Mutating a minibinder against an Aha1-like domain

The target is the Activator of Hsp90 ATPase homologue 1/2-like C-terminal domain-containing protein from Robiginitomaculum sp., and the sequence used may be one domain of it. Its site combines a helical surface near the C-terminus with a neighbouring strand, loops and a short helical segment.

Target sequence: MDNYTAVINTDKSPKDAFIVVSQDIGSWWSEFEGSLNKLGDEAIFSFKPNPTTWTFRVTGYEEQRYFELACVKANHPHEGLPATIREEWLGTKLIFEIEPDGDGSKITLTHKGLVPRLDCYEVCVGGWDHFFKNSLKNYLDSRRG

Starting binder, a helical minibinder of 93 residues: SKEREAFRKLAAEIREARAELRSAFRRNDPREEFYAYAQFIRLFRQMRKLSGRNRRRIFALFEQAIAFLRERFRRNPDNQLAKHFLRLLRRNR

Here is the predicted structure of the unmutated complex.
């Protein structure tokens, strides 16, 4: 119902912001293996030392404006964690919307399906508040282009 | 017994999470910090299902982690992860 959402502003153009969000996501959020260059691409995200990995599929790709990832698999190498906790992200989506803001951009993240009733909600909010609001923002601010 | 086994497992997991947190602080790695904090919240929720002496004994293990978080935040008040998780732990006492 109330999906996690967050907004940052940057002086980077929508073109540059899109590249950072979509192609540099390993630098500000999670390492990945695979490709994120077009609709249907899949990547396996590792948030080490967490042994769980997640497979995301590109389900929205509009240069300079829109980037969407759907979680299609959660890979757990070992028994020991409840399946509900490990799988709460399955079927959820990471939705990045980019709008011009003067010469810069406004970037909105919506994590569709990350809602208060989930067991992971408060933890994931803390993660997004750090990695999206701080890490991505700082990464954008440190760039010269 | 099941209760004794559950207690031992939870205590072991909390000790492991504390070690991971210390490693994350030493390496200054926010992904490791986040993982350790996430584990603490999960384990704290399991502890709240215990009662009496067992809950108090497990909570003592959390006190050491809370002290590490408090010191981390004192040294770097801009650490948003430490700030967030201290707030969560305080709210859930």

The binder meets the site with helices 2 and 4. All structures and outcomes here come from computation, and none is measured in an experiment. Every mutation is in the binder, and each variant is built on and compared with the running best, initially the starting design.

The R31->T, E32->Q variant shows much poorer predicted binding. In helix 2, R31 lies against target F47 and F131, and E32 against target P49. The variant cannot be placed reliably on the target. Threonine may be too short to cover the aromatic rings, though the two mutations cannot be judged separately.

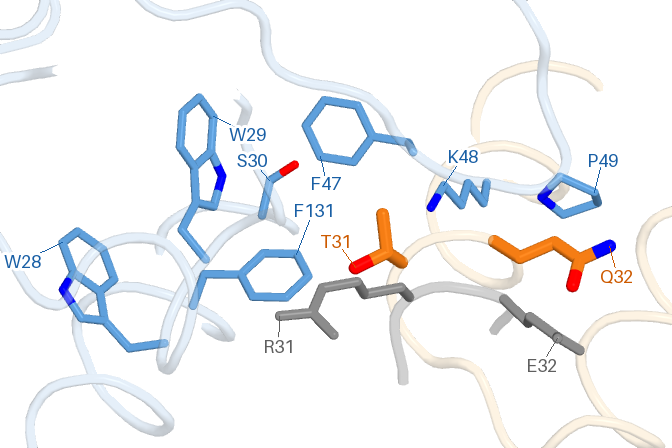
R31->T and E32->Q near target F47, P49 and F131, with old side chains in gray, new ones in orange and target residues in blue. Here and below, any dashes link polar atoms that lie close in one sampled model; a bond that most other predictions lack is treated as absent in the text.

The R31->N, R45->V change is predicted to hurt binding badly, and leaves no dependable pose. Asparagine lacks the long aliphatic stem that R31 offers target F47 and F131. Further along helix 2, valine cannot replace the hydrogen bond from R45 to the backbone of target D119. Both failures so far shorten position 31, which hints that reach matters there.

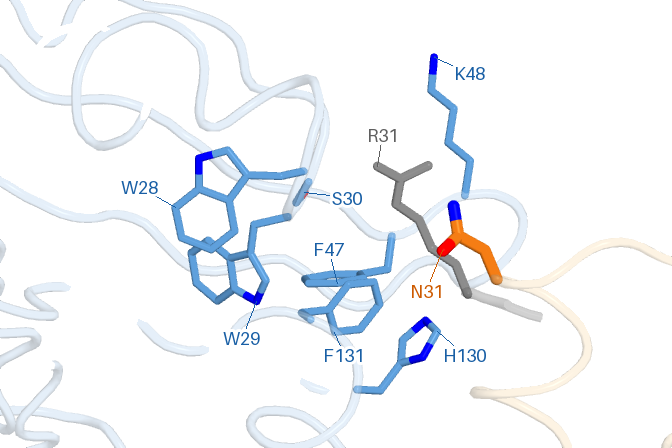
R31->N near target W29, F47 and F131.

The F34->D, Y35->Q variant's modelled engagement with the target likely fades sharply, and its position becomes uncertain. F34 in helix 2 fills a nonpolar patch made of target F47, V123, G127 and F131, while Y35 rests on target P49, N50 and P51. Burying a carboxylate in that patch is probably costly, although losing the tyrosine may contribute.

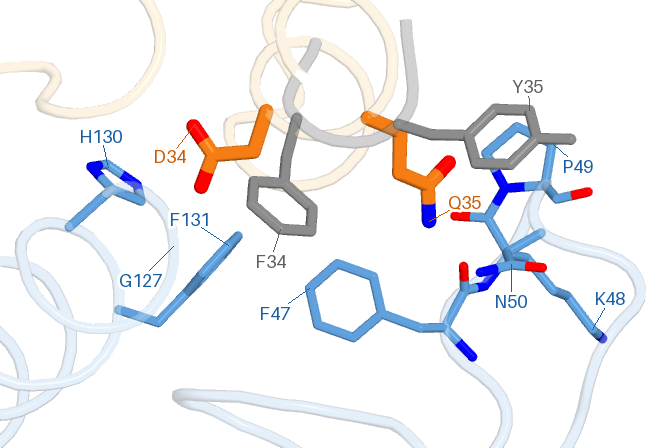
F34->D and Y35->Q, laid onto the earlier design's pose, near target F47, P49, N50, G127 and F131.

The P30->E, F85->W variant shows far weaker computed binding, with no trustworthy placement. P30 in helix 2 sits against target H130 and F131, and F85 in helix 4 against target V123. A charge replacing the compact proline could upset the fit, as could the bulkier tryptophan.

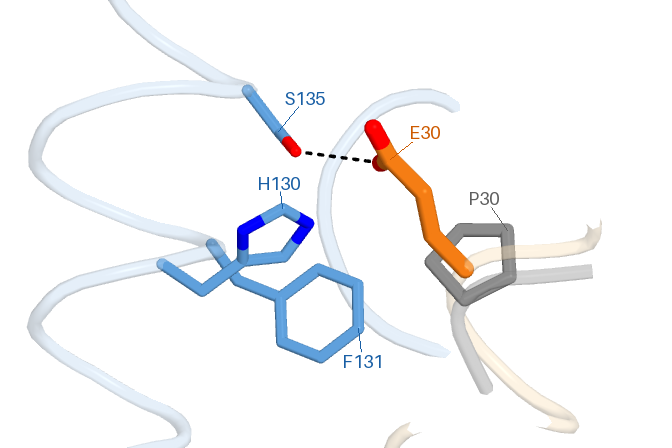
P30->E near target H130, F131 and S135.

The L88->F change helps predicted binding greatly. This helix 4 position leans on target E122 both before and after. Elsewhere, P30 gains a backbone hydrogen bond to target H130 and contact with target S135, and R31 reaches target W29. E32 leaves target P49, Y35 leaves target P51, and R45 loses its bond to the target D119 backbone. The larger ring may therefore act by adjusting how the whole binder sits. The variant becomes the running best.

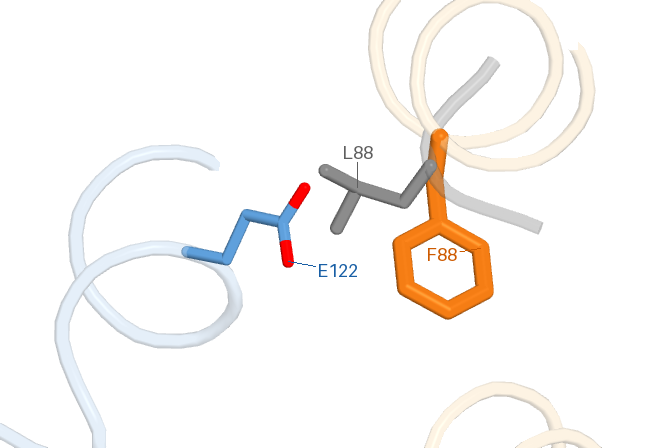
L88->F beside target E122.

The L81->M variant's computed engagement likely falls steeply. Either side chain, in helix 4, touches target H130. Y37 and R45 gain hydrogen bonds to the backbones of target E122 and D119, respectively, but P30 slips off target F131 and S135, and R31 off target W29. Branched leucine may hold this end of the interface in register better than flexible methionine, and the added bonds do not compensate.

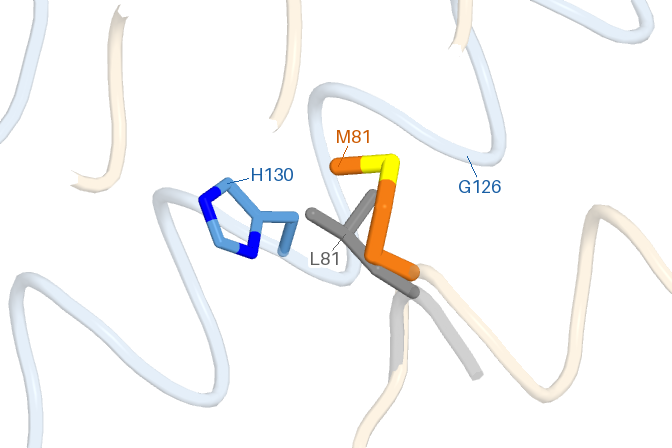
L81->M near target G126 and H130.

The P30->G, N79->G variant shows much poorer modelled binding. G30 keeps the backbone hydrogen bond to target H130 but gives up the proline's packing against target H130, F131 and S135. Loop position 79 loses its faint contact with target N134. Y37 engages target E122, V123 and G126 more closely, yet R31 leaves target W29, E33 leaves target H130, and a salt bridge from R45 to target E122 breaks. The missing ring and the flexibility of the glycines are both plausible causes.

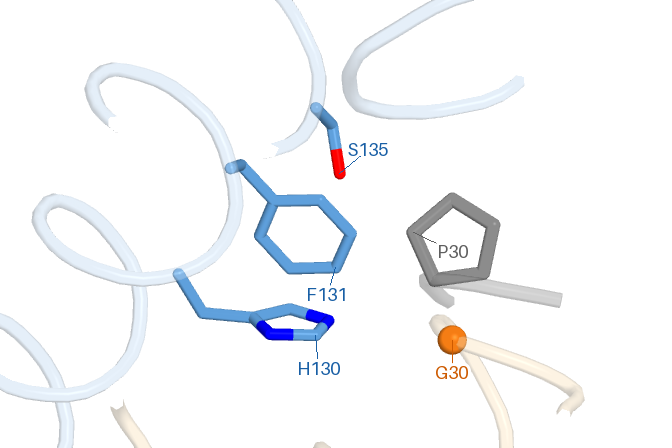
P30->G near target H130, F131 and S135.

The R31->K, Y35->E change is predicted to help binding. R31 hydrogen bonds to the backbone of target G26 and W29 and lies along target W29, E31, F47 and F131. K31 retains target F47, touches target S30, and hydrogen bonds to it and to the target S46 backbone. Position 35 moves from target P49 and N50 to target F47 and K48, bonding to the K48 backbone, while F88 loses contact with target E122. Lysine keeps the length and charge that threonine and asparagine lack, and glutamate may suit the nearby target lysine. Neither can take sole credit, and both enter the running best.

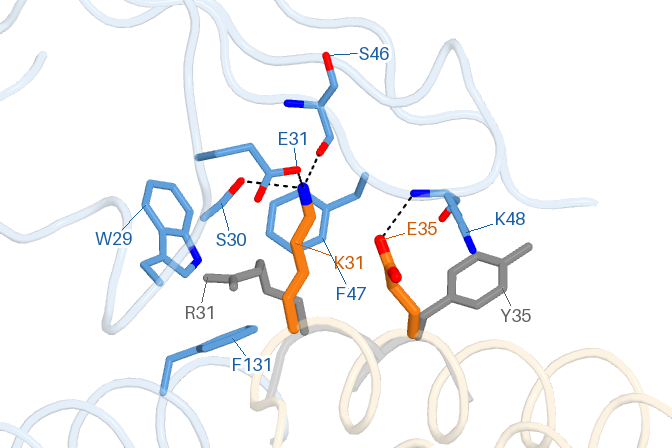
R31->K and Y35->E near target W29, S30, S46, F47 and K48.

The I41->V, G52->R variant's predicted engagement likely remains steady. In helix 2, I41 only grazes target V123, whereas V41 settles against it, and F88 regains target E122. Loop position 52 stays clear of the target with either residue. These small gains in contact bring no evident benefit, and neither mutation is kept.

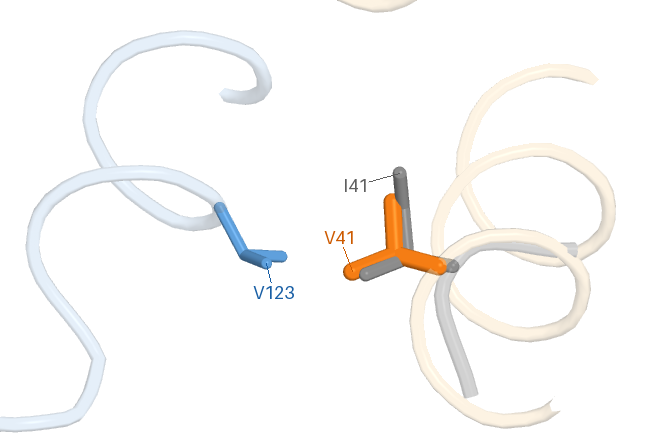
I41->V beside target V123.

The E33->A, F34->D variant shows far poorer predicted binding and has no reliable pose. Alanine trims the helix 2 side chain that touches target H130, and aspartate again replaces the ring lying among target F47, V123, G127 and F131. F34->D has now fared badly with two different partners, which suggests that this patch needs nonpolar cover.

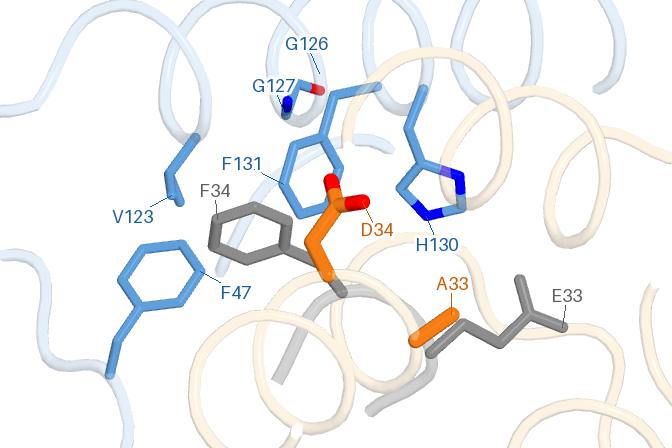
E33->A and F34->D, laid onto the earlier design's pose, near target F47, V123, G127, H130 and F131.

The E33->Q, N79->D change helps computed binding. Q33 meets target H130 as E33 does, and D79 brushes target N134 as lightly as N79. The contacts do not explain the gain. Both swaps preserve shape and together move a negative charge from helix 2 to the loop, which may matter. Both are carried into the running best.

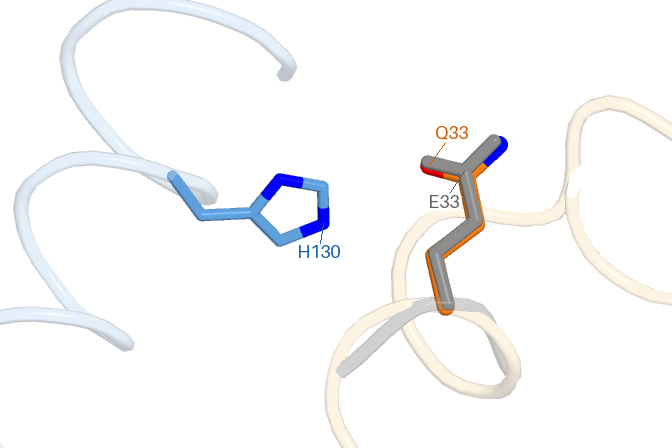
E33->Q beside target H130.

The Y37->F, L81->N variant's modelled engagement likely fades greatly, leaving its placement in doubt. Y37 in helix 2 skims target E122, V123 and G126, and phenylalanine removes only its hydroxyl. Asparagine puts a polar amide where L81 meets target H130. Given the methionine result, losing leucine is a reasonable suspect, but the hydroxyl may also count.

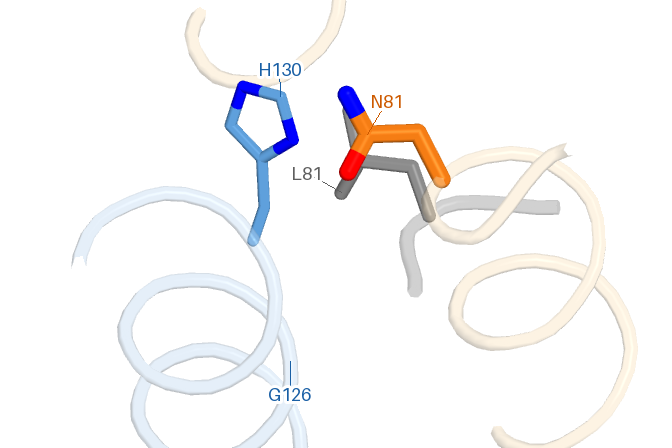
L81->N near target G126 and H130.

The P30->Y, D79->L variant shows much weaker predicted binding, again without a credible pose. Tyrosine may be too large for the space P30 occupies by target H130, F131 and S135, and leucine removes a polar loop residue near target N134. Every replacement of P30 has fared badly, though always alongside another mutation.

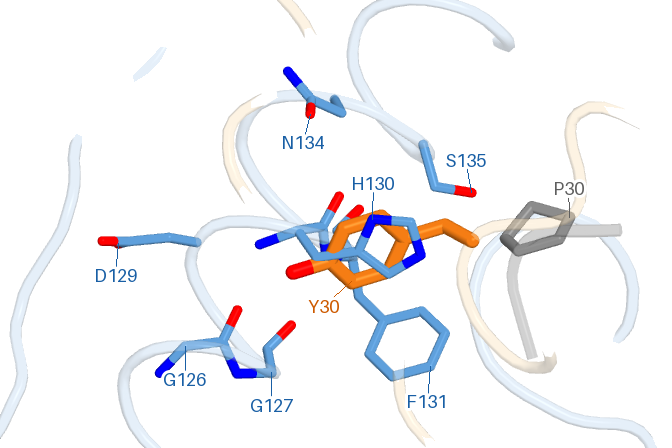
P30->Y, laid onto the earlier design's pose, near target H130, F131, N134 and S135.

The E13->D change is about neutral for predicted binding. Neither acid at this helix 1 position makes lasting contact with the target, so shortening it presumably matters little. The running best keeps E13.

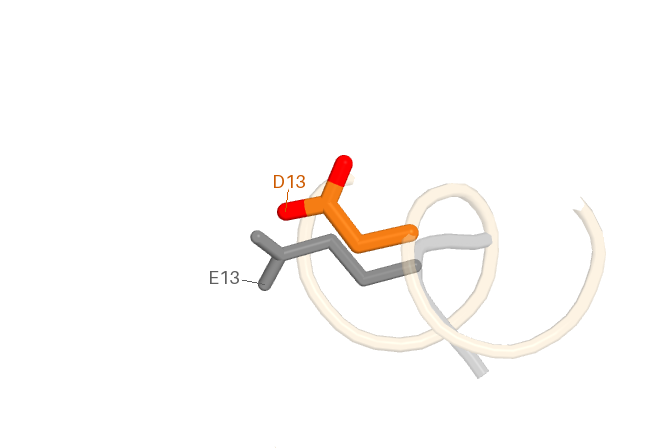
E13->D, with no target residue close enough to draw.

The R18->S variant's computed engagement likely holds about level. Position 18, also in helix 1, stays away from the target as either residue, which probably explains why the lost charge is tolerated. The mutation is not kept.

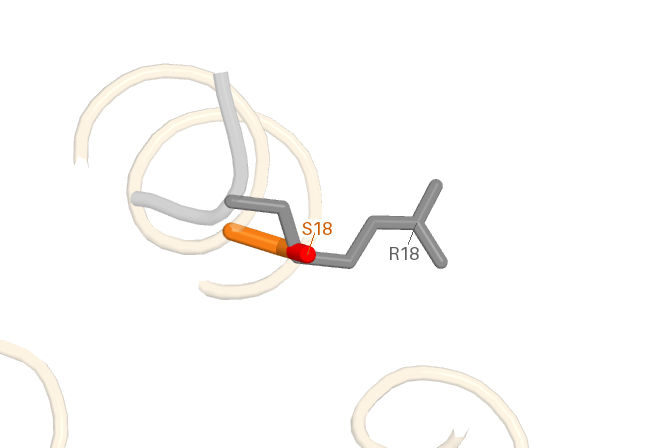
R18->S, with no target residue near enough to show.

The Y37->D variant shows far poorer modelled binding. The tyrosine's light contacts with target E122, V123 and G126 disappear and the binder shifts. R45 loses its salt bridge to target E122, and H84 in helix 4 leaves target V125. Aspartate may be repelled by target E122, or the ring may support the pose more than its slight contacts suggest.

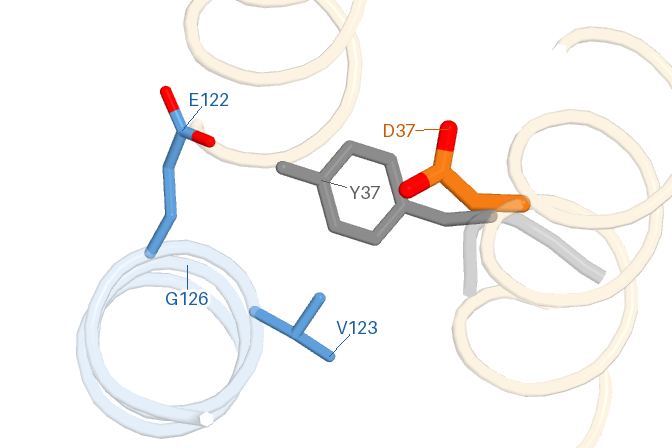
Y37->D near target E122, V123 and G126.

The overall best design carries R31->K, E33->Q, Y35->E, N79->D and L88->F. It is predicted to bind far better than the start, with a confidently modelled interface.

Final sequence: SKEREAFRKLAAEIREARAELRSAFRRNDPKEQFEAYAQFIRLFRQMRKLSGRNRRRIFALFEQAIAFLRERFRRNPDDQLAKHFLRFLRRNR

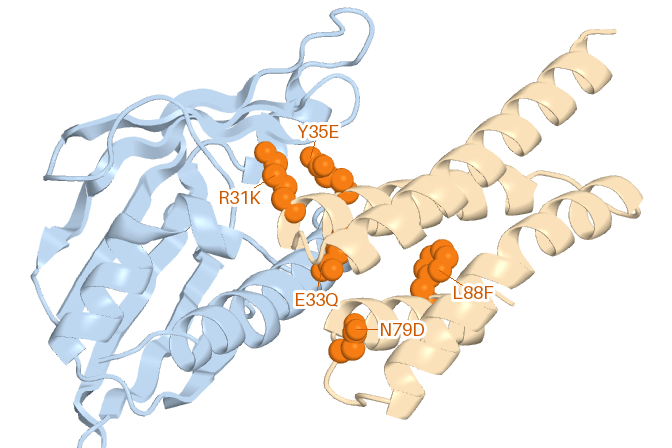
The final complex, with the target in pale blue, the binder in pale orange and the side chains that differ from the start as orange spheres.

The predictions favor a nonpolar centre, with binder F34 covering target F47, V123, G127 and F131, and I41 or a similar side chain beside target V123. Around target H130 they favor compact proline at binder position 30, leucine at 81, and glutamine at 33 paired with aspartate at 79. Toward target S30 and S46 to K48, they favor a long, basic K31 together with E35, both bonding to exposed backbone. Phenylalanine at 88 is the one gain traced to a single mutation, although it has no steady contact in the final model.

Polar contacts complete the modelled interface. Binder R45 and R91 form salt bridges with target E122, H84 hydrogen bonds to target D129, and the backbones of D78 and Q80 bond to target N134. Of these binder residues only R45 is ever mutated, so their individual worth is untested. The predictions argue against aspartate at 34 or 37, replacing L81 even with methionine, and, less certainly, shortening position 31 or replacing P30. The tested changes away from the interface, at 13, 18 and 52, offer no predicted gain.